Nanobody replacements against a TonB family protein

The target is a TonB family protein from Mucilaginibacter yixingensis: MGKAQAIKPAAKVNPKNSFTSVVVMHTRAQFPGGSFAMRQFLSDAGRNSVVAHSQHYSGSVNVYFDVDPQGQPTNFKVLQPGLTAAMSNEAIRILKTMPKFTPASYAGKNKVSHWNTFIKF

The starting nanobody, numbered sequentially along its chain: QVQLVESVGGLVQPGDSLRLSCAASGPIDGFNIMAWFRQVPGKEREFVSHIVWSGRTYYADSVEGRFTISRDSAKRTVYLQMNTLAPEDTAAYYCAAGFMGIDEGFYPEDYDSWGQGTLVTVSS

The two are predicted to dock like this:
Amino acid sequence: MGKAQAIKPAAKVNPKNSFTSVVVMHTRAQFPGGSFAMRQFLSDAGRNSVVAHSQHYSGSVNVYFDVDPQGQPTNFKVLQPGLTAAMSNEAIRILKTMPKFTPASYAGKNKVSHWNTFIKF
Amino acid sequence: QVQLVESVGGLVQPGDSLRLSCAASGPIDGFNIMAWFRQVPGKEREFVSHIVWSGRTYYADSVEGRFTISRDSAKRTVYLQMNTLAPEDTAAYYCAAGFMGIDEGFYPEDYDSWGQGTLVTVSS
Repeated sequence: MGKAQAIKPAAKVNPKNSFTSVVVMHTRAQFPGGSFAMRQFLSDAGRNSVVAHSQHYSGSVNVYFDVDPQGQPTNFKVLQPGLTAAMSNEAIRILKTMPKFTPASYAGKNKVSHWNTFIKF
Repeated sequence: QVQLVESVGGLVQPGDSLRLSCAASGPIDGFNIMAWFRQVPGKEREFVSHIVWSGRTYYADSVEGRFTISRDSAKRTVYLQMNTLAPEDTAAYYCAAGFMGIDEGFYPEDYDSWGQGTLVTVSS
């Protein structure tokens, strides 16, 4: 068999606690243009928020969303306690304006990924 | 550009402790994870530990219980407390930062920015 160490089946071990010597085909989920582009997108949206300005809100809002296997941001949540409804709705609105991501993949299969980040206002 | 600067490592004896730090500067808004990796010459970089935005931590099996990752309140500096060091912990230690899902961050290719690395030598 001509598989002498050229390509081996991926071995799935608990990725949090160990690694194996096999090749694992892994691609992370990514915002279009990479993490620098996402930083600019969220920072610009927060800075330009009319709602945050009218609320006199300044600070970081902890948020959650999924990226589904098609790359769509979904399942938006505000995790920051103590926000007004206006600020919570504004954070969700900003998340809903994000473009489609490149989805995460493992062993050639697209996977849902879960995100916890923040929007700076 | 984001810049990551690790503290100076060191030469220590088995059983010793050492604390590494890594300070991030530049536009790090949007990054949601910081990590430590290590590399022995001739081998691939291996995951040591990471901390996600929420504060949740993960460790490689080989270091769990001995190493602790933490960060400052501004989330711009990450630390690695290394206790009960053994010769097999000898490696170049690298700080990394990135933007990815919270169920990722176990592979070097997941990360966007890297420090220059710092050498930790545990004598045999």

All structures and effects on binding here are a prediction model's estimates, presumably reasonable but never measured.

Mutant 1 combines W53P in CDR2 with D110F in CDR3 and gives a predicted gain. Proline keeps the tryptophan's packing against target strand residues N116, T117 and F118, and adds a backbone hydrogen bond to target N62. Position 110 trades a backbone hydrogen bond to target R28 for packing against loop residues H26 and R28, whose flat side-chain groups may suit an aromatic ring. The pose shifts, bringing binder V52 against target N116. Neither replacement can be credited alone, and both enter the incumbent, the best design so far.

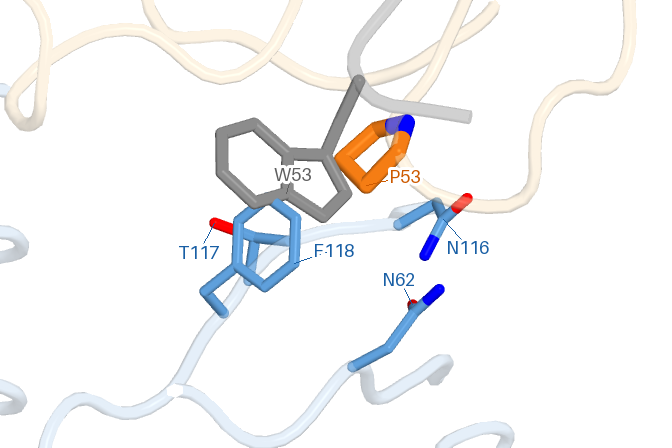
W53P beside target N62, N116, T117 and F118, with the old side chain gray, the new one orange and target residues blue. These views use one predicted model apiece and draw its polar contacts as dashes; the text follows the consensus of the predictions, so the two can differ.

Mutant 2, with G30W in CDR1 and P53N in CDR2, underperforms the incumbent in silico. Tryptophan rests against target helix residue R39, where glycine made a backbone hydrogen bond. Asparagine still reaches target N62 and F118 but gives up proline's packing with N116 and T117. That thinner coverage of the strand may outweigh contacts gained in the shifted pose, including a salt bridge from binder D61 to target K8.

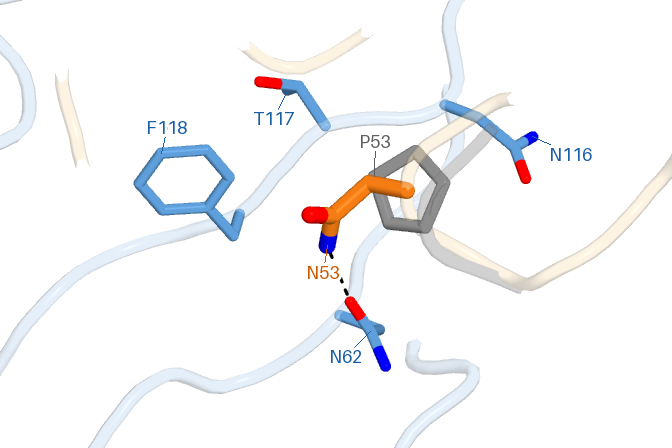
P53N with target N62, N116, T117 and F118.

Mutant 3 carries E104G and F110I, both in CDR3, and the predicted loss is large. In the incumbent, E104 lies against target R28 and hydrogen-bonds to the A29 backbone, while binder F110 covers target H26 and R28. The mutant has no reliable pose, so its contacts are unknown. Removing both the carboxylate and the ring plausibly leaves this target loop poorly supported.

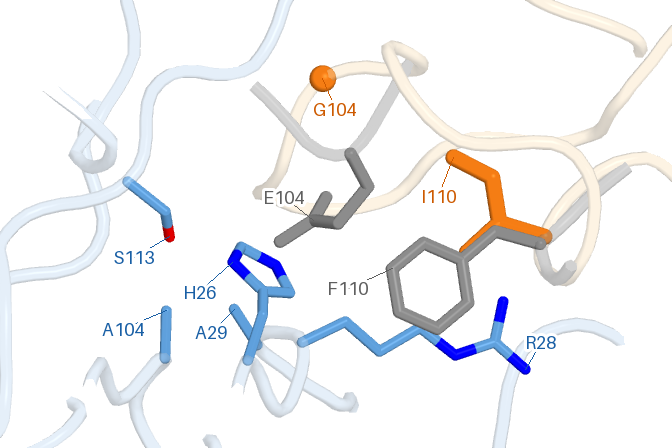
E104G and F110I overlaid on the incumbent's pose, near target H26, R28 and A29.

Mutant 4 makes the CDR3 replacements D103S and Y107F, and underperforms by a wide margin in silico. The original aspartate touches target H114 and hydrogen-bonds to its backbone, and the tyrosine sits against target H26. The new complex cannot be placed with confidence. Serine may be too short for the H114 contact. Phenylalanine retains a ring, so the old packing does not explain any cost at 107.

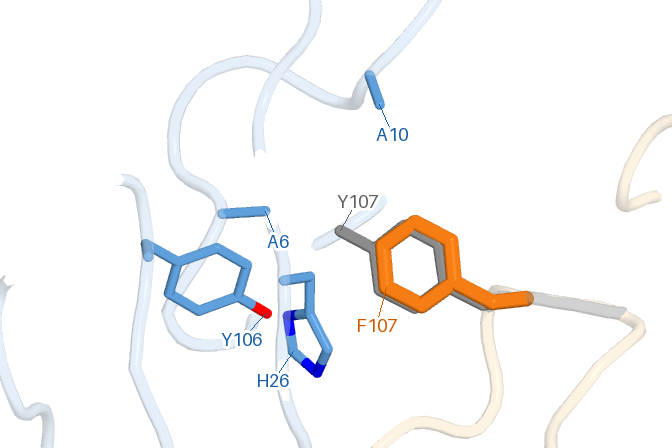
Y107F superimposed on the incumbent's pose, with target A6, A10, H26 and Y106.

Mutant 5 pairs D103N with F110L and shows a large predicted loss. Asparagine keeps the shape of the aspartate beside target H114 but removes its charge, and leucine stays hydrophobic but lacks the flat face that met target H26 and R28. Either difference could matter, and no dependable pose emerges to tell them apart.

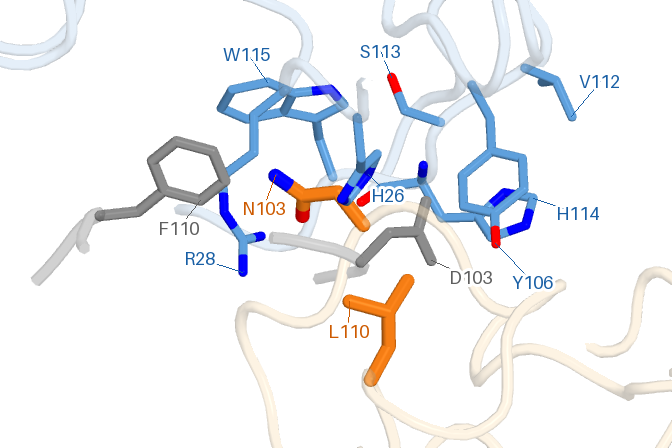
D103N and F110L with target H26, R28, H114 and W115.

Mutant 6 has V52G in CDR2 and Y107R in CDR3. It underperforms badly in silico. Valine's contact with target N116 and tyrosine's with target H26 disappear, and neither new residue finds a lasting partner. As the pose moves, binder F99 and E104 also lose their hydrogen bonds to target S35 and A29. The two original side chains may help hold the loops in position.

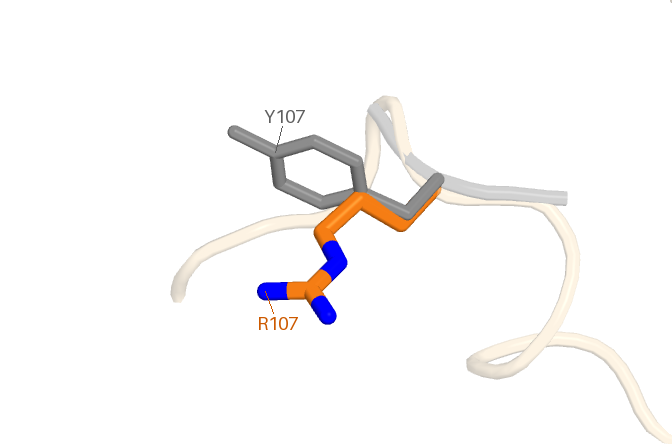
Y107R with the old binder laid onto the new pose and no target residue close enough to draw.

Mutant 7 introduces F106V and D112E in CDR3 and outperforms the incumbent in silico. Phenylalanine touched target A4, whereas valine has no consistent contact. Glutamate preserves the aspartate's salt bridge to target R39, and its extra reach may suit the shifted pose, but the contacts do not really explain the gain. Both replacements carry forward.

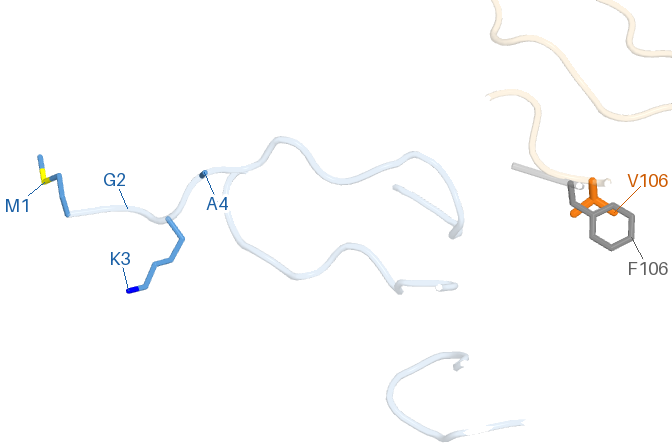
F106V near target M1, G2, K3 and A4.

Mutant 8, N32H in CDR1 with F110D in CDR3, brings a large predicted loss. The incumbent's N32 hydrogen-bonds to the backbone of target N116 and leans on T117, an arrangement the bulkier histidine may not reproduce. Aspartate removes the ring lying against target R28, and the resulting pose is uncertain. The starting design does have a modelled interface with D110, so that residue is not always incompatible with the site.

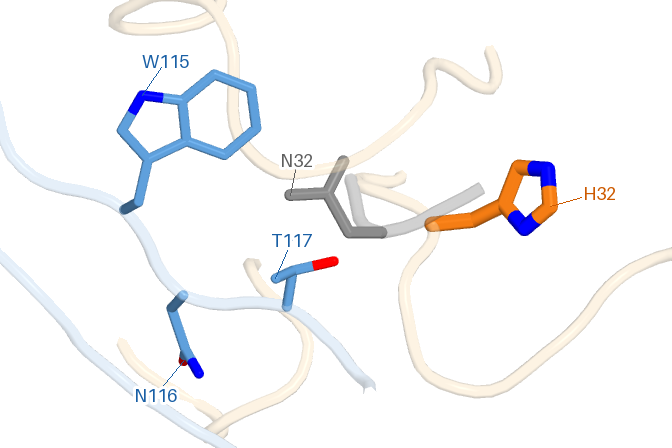
N32H laid onto the incumbent's pose beside target W115, N116 and T117.

Mutant 9 places S54Y in CDR2 and E104F in CDR3, again with a large predicted loss. Serine hydrogen-bonds to target N116 through both backbone and side chain. In this incumbent, E104 forms a salt bridge with target R28 as well as its bond to the A29 backbone. Big aromatic groups probably fit these polar contacts poorly, though there is no trustworthy mutant pose to inspect.

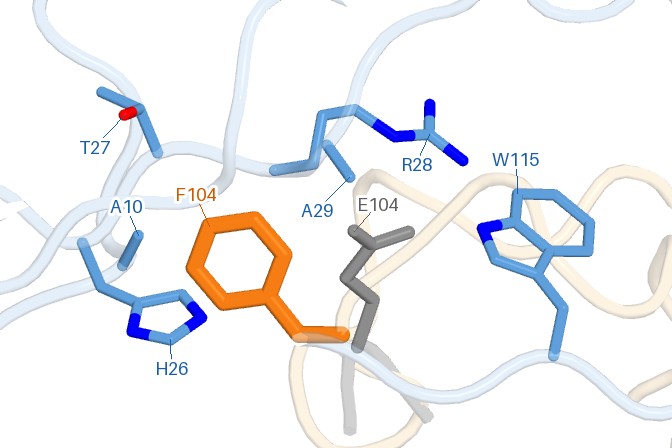
E104F overlaid on the incumbent's pose, with target H26, T27, R28, A29 and W115.

Mutant 10 combines E104N and F110L and strongly underperforms in silico. Both original residues engage target R28. Asparagine is shorter than glutamate and cannot form the salt bridge, while leucine offers no ring to the arginine. The binder's placement is unresolved, so weakened recognition of R28 remains an inference.

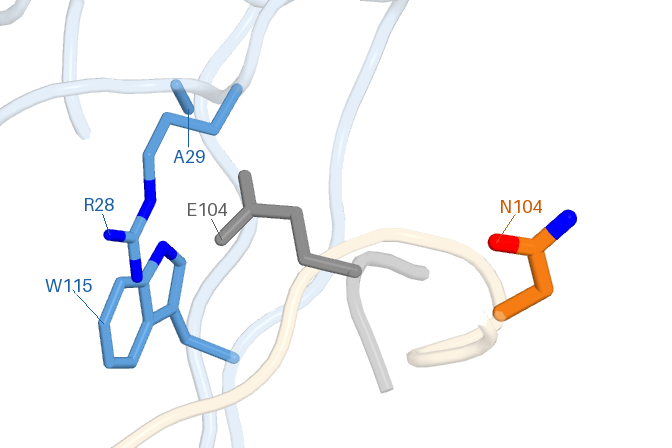
E104N superimposed on the incumbent's pose near target R28, A29 and W115.

Mutant 11 carries F31W in CDR1 and Y107S in CDR3, and a large predicted loss follows. Binder F31 only grazes target R39, whereas Y107 now both contacts and hydrogen-bonds to target H26. No convincing complex is modelled. Serine probably cannot span that distance, although the added bulk of tryptophan may also contribute.

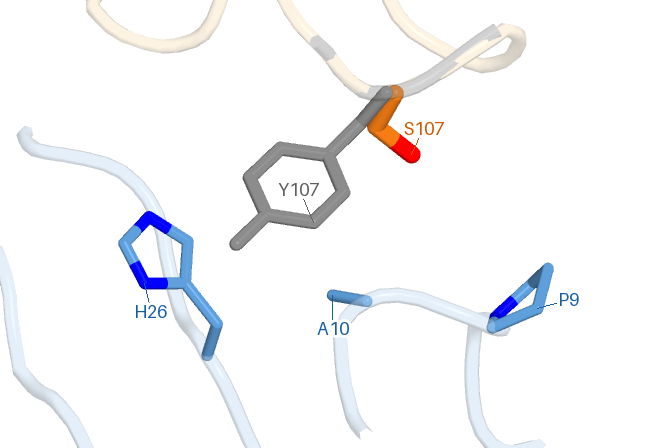
Y107S laid onto the incumbent's pose, with target P9, A10 and H26.

Mutant 12, with N32T and E104M, underperforms heavily in silico. The old side chains hydrogen-bond to the target backbone at N116 and A29, respectively. Threonine has less reach than asparagine, and methionine approximates glutamate's length without the charge that complements target R28. Lost polar contacts are a likely cause, but the pose is too uncertain to confirm it.

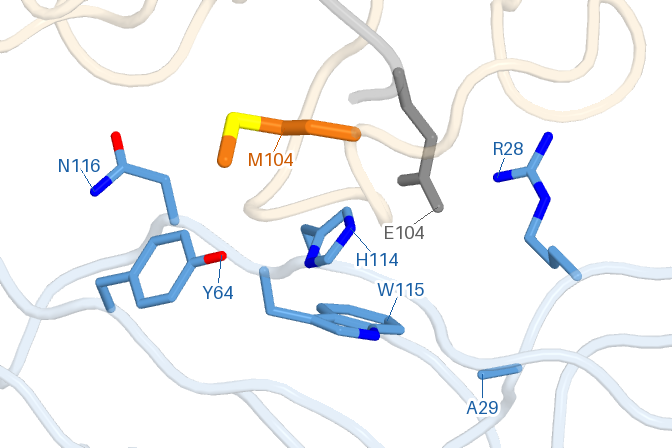
E104M with target R28, A29, Y64, H114, W115 and N116.

Mutant 13 makes G30V in CDR1 and F99Q in CDR3, for a predicted gain. Valine exchanges glycine's backbone hydrogen bond to target R39 for packing against helix residues S35 and F36. Glutamine keeps the phenylalanine's contacts with target S35, M38 and W115, leaves R39, and moves its backbone hydrogen bond from S35 to R28. In the shifted pose, binder D29 bonds to target R39, E104 bonds to target S113, and F110 reaches target T27. These additions apparently offset losing binder D103's bond to target H114 and E112's salt bridge to target R39. The pair joins the incumbent.

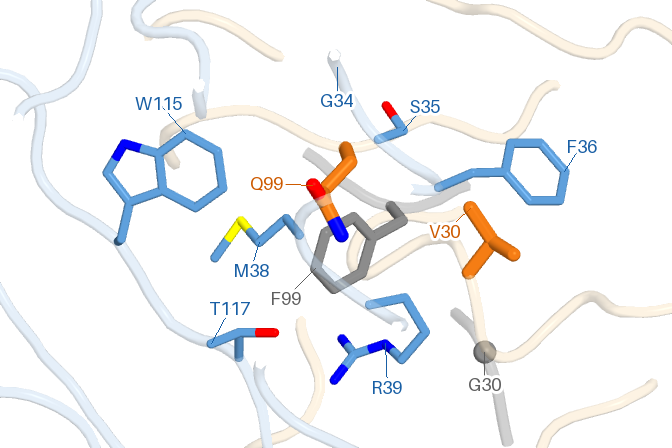
F99Q and G30V with target S35, F36, M38, R39 and W115.

Mutant 14 has I102F and F110I in CDR3, and the predicted loss is large. Phenylalanine at 102 preserves isoleucine's backbone pairing with target H114 and its packing along H114 to N116, and even adds Y64. Isoleucine at 110, however, keeps only target H26, losing T27 and R28. The pose shifts, breaking binder D29's salt bridge to target K120, V30's contact with target S35 and Q99's bond to target R28. The retreat from R28 may be responsible, but either replacement could drive it.

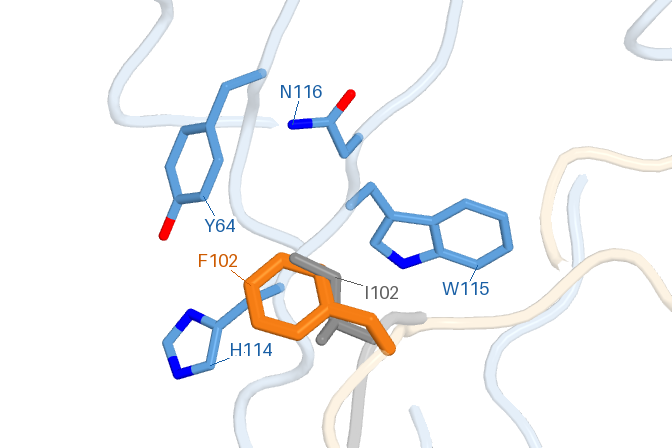
I102F beside target Y64, H114, W115 and N116.

Mutant 15 pairs N32L with P53G and underperforms the incumbent severely in silico. Leucine touches target T117 and F118, but its side chain cannot make asparagine's hydrogen bond to the N116 backbone. Glycine merely brushes target N62 and N116, where proline bonded to N62 and covered N116 to F118. Both changes plausibly loosen the hold on the strands, despite new contacts from binder Y58 and E64 near the target's N-terminus.

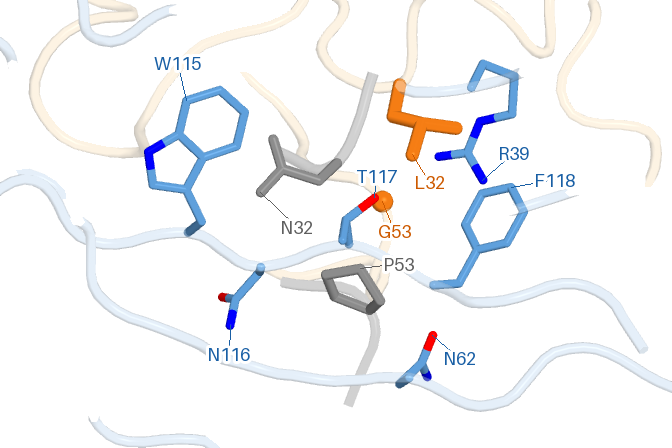
N32L and P53G with target N62, N116, T117 and F118.

The best design is mutant 13, which carries G30V, W53P, F99Q, F106V, D110F and D112E. It far outperforms the start in silico, and its interface is predicted with confidence.

Its sequence: QVQLVESVGGLVQPGDSLRLSCAASGPIDVFNIMAWFRQVPGKEREFVSHIVPSGRTYYADSVEGRFTISRDSAKRTVYLQMNTLAPEDTAAYYCAAGQMGIDEGVYPEFYESWGQGTLVTVSS

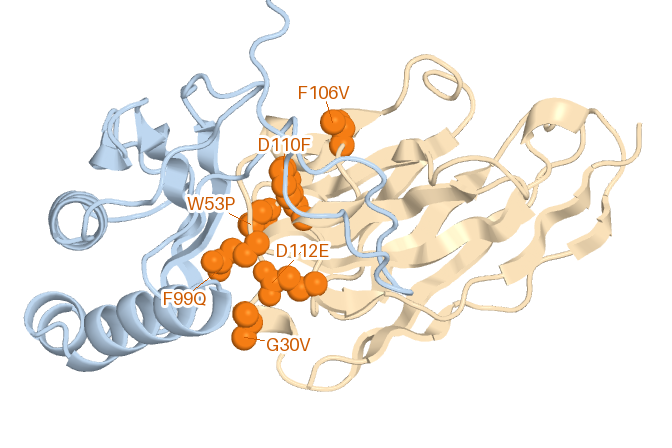
The final complex, with the target pale blue, the binder pale orange and side chains that differ from the start as orange spheres.

The predictions favor a binder that engages the target's H26 to A29 loop, its H114 to F118 strand and the helix around S35 together. Every mutant contains paired replacements, so preferences at single positions are inferred.

At the loop, they favor aromatic binder residues Y107 against target H26 and F110 across H26 to R28, with acidic E104 and E112 around target R28. Along the strand, they favor hydrogen bonds to the target backbone from binder N32 and I102, compact packing from V52 and P53, and a small polar S54. At the helix, binder V30 supplies a small hydrophobic contact and Q99 fits without needing a ring, while nearby D29 pairs with target K120.

The changes to avoid, judging by the predicted losses they accompany, are removing the ring at binder position 110 or the acid at 104, replacing N32, D103 or Y107, putting glycine at 52 or 53, and adding aromatic bulk at 30, 31, 54 or 102. Extra contacts elsewhere do not appear to compensate for a weaker modelled hold on the R28 loop or the N116 strand.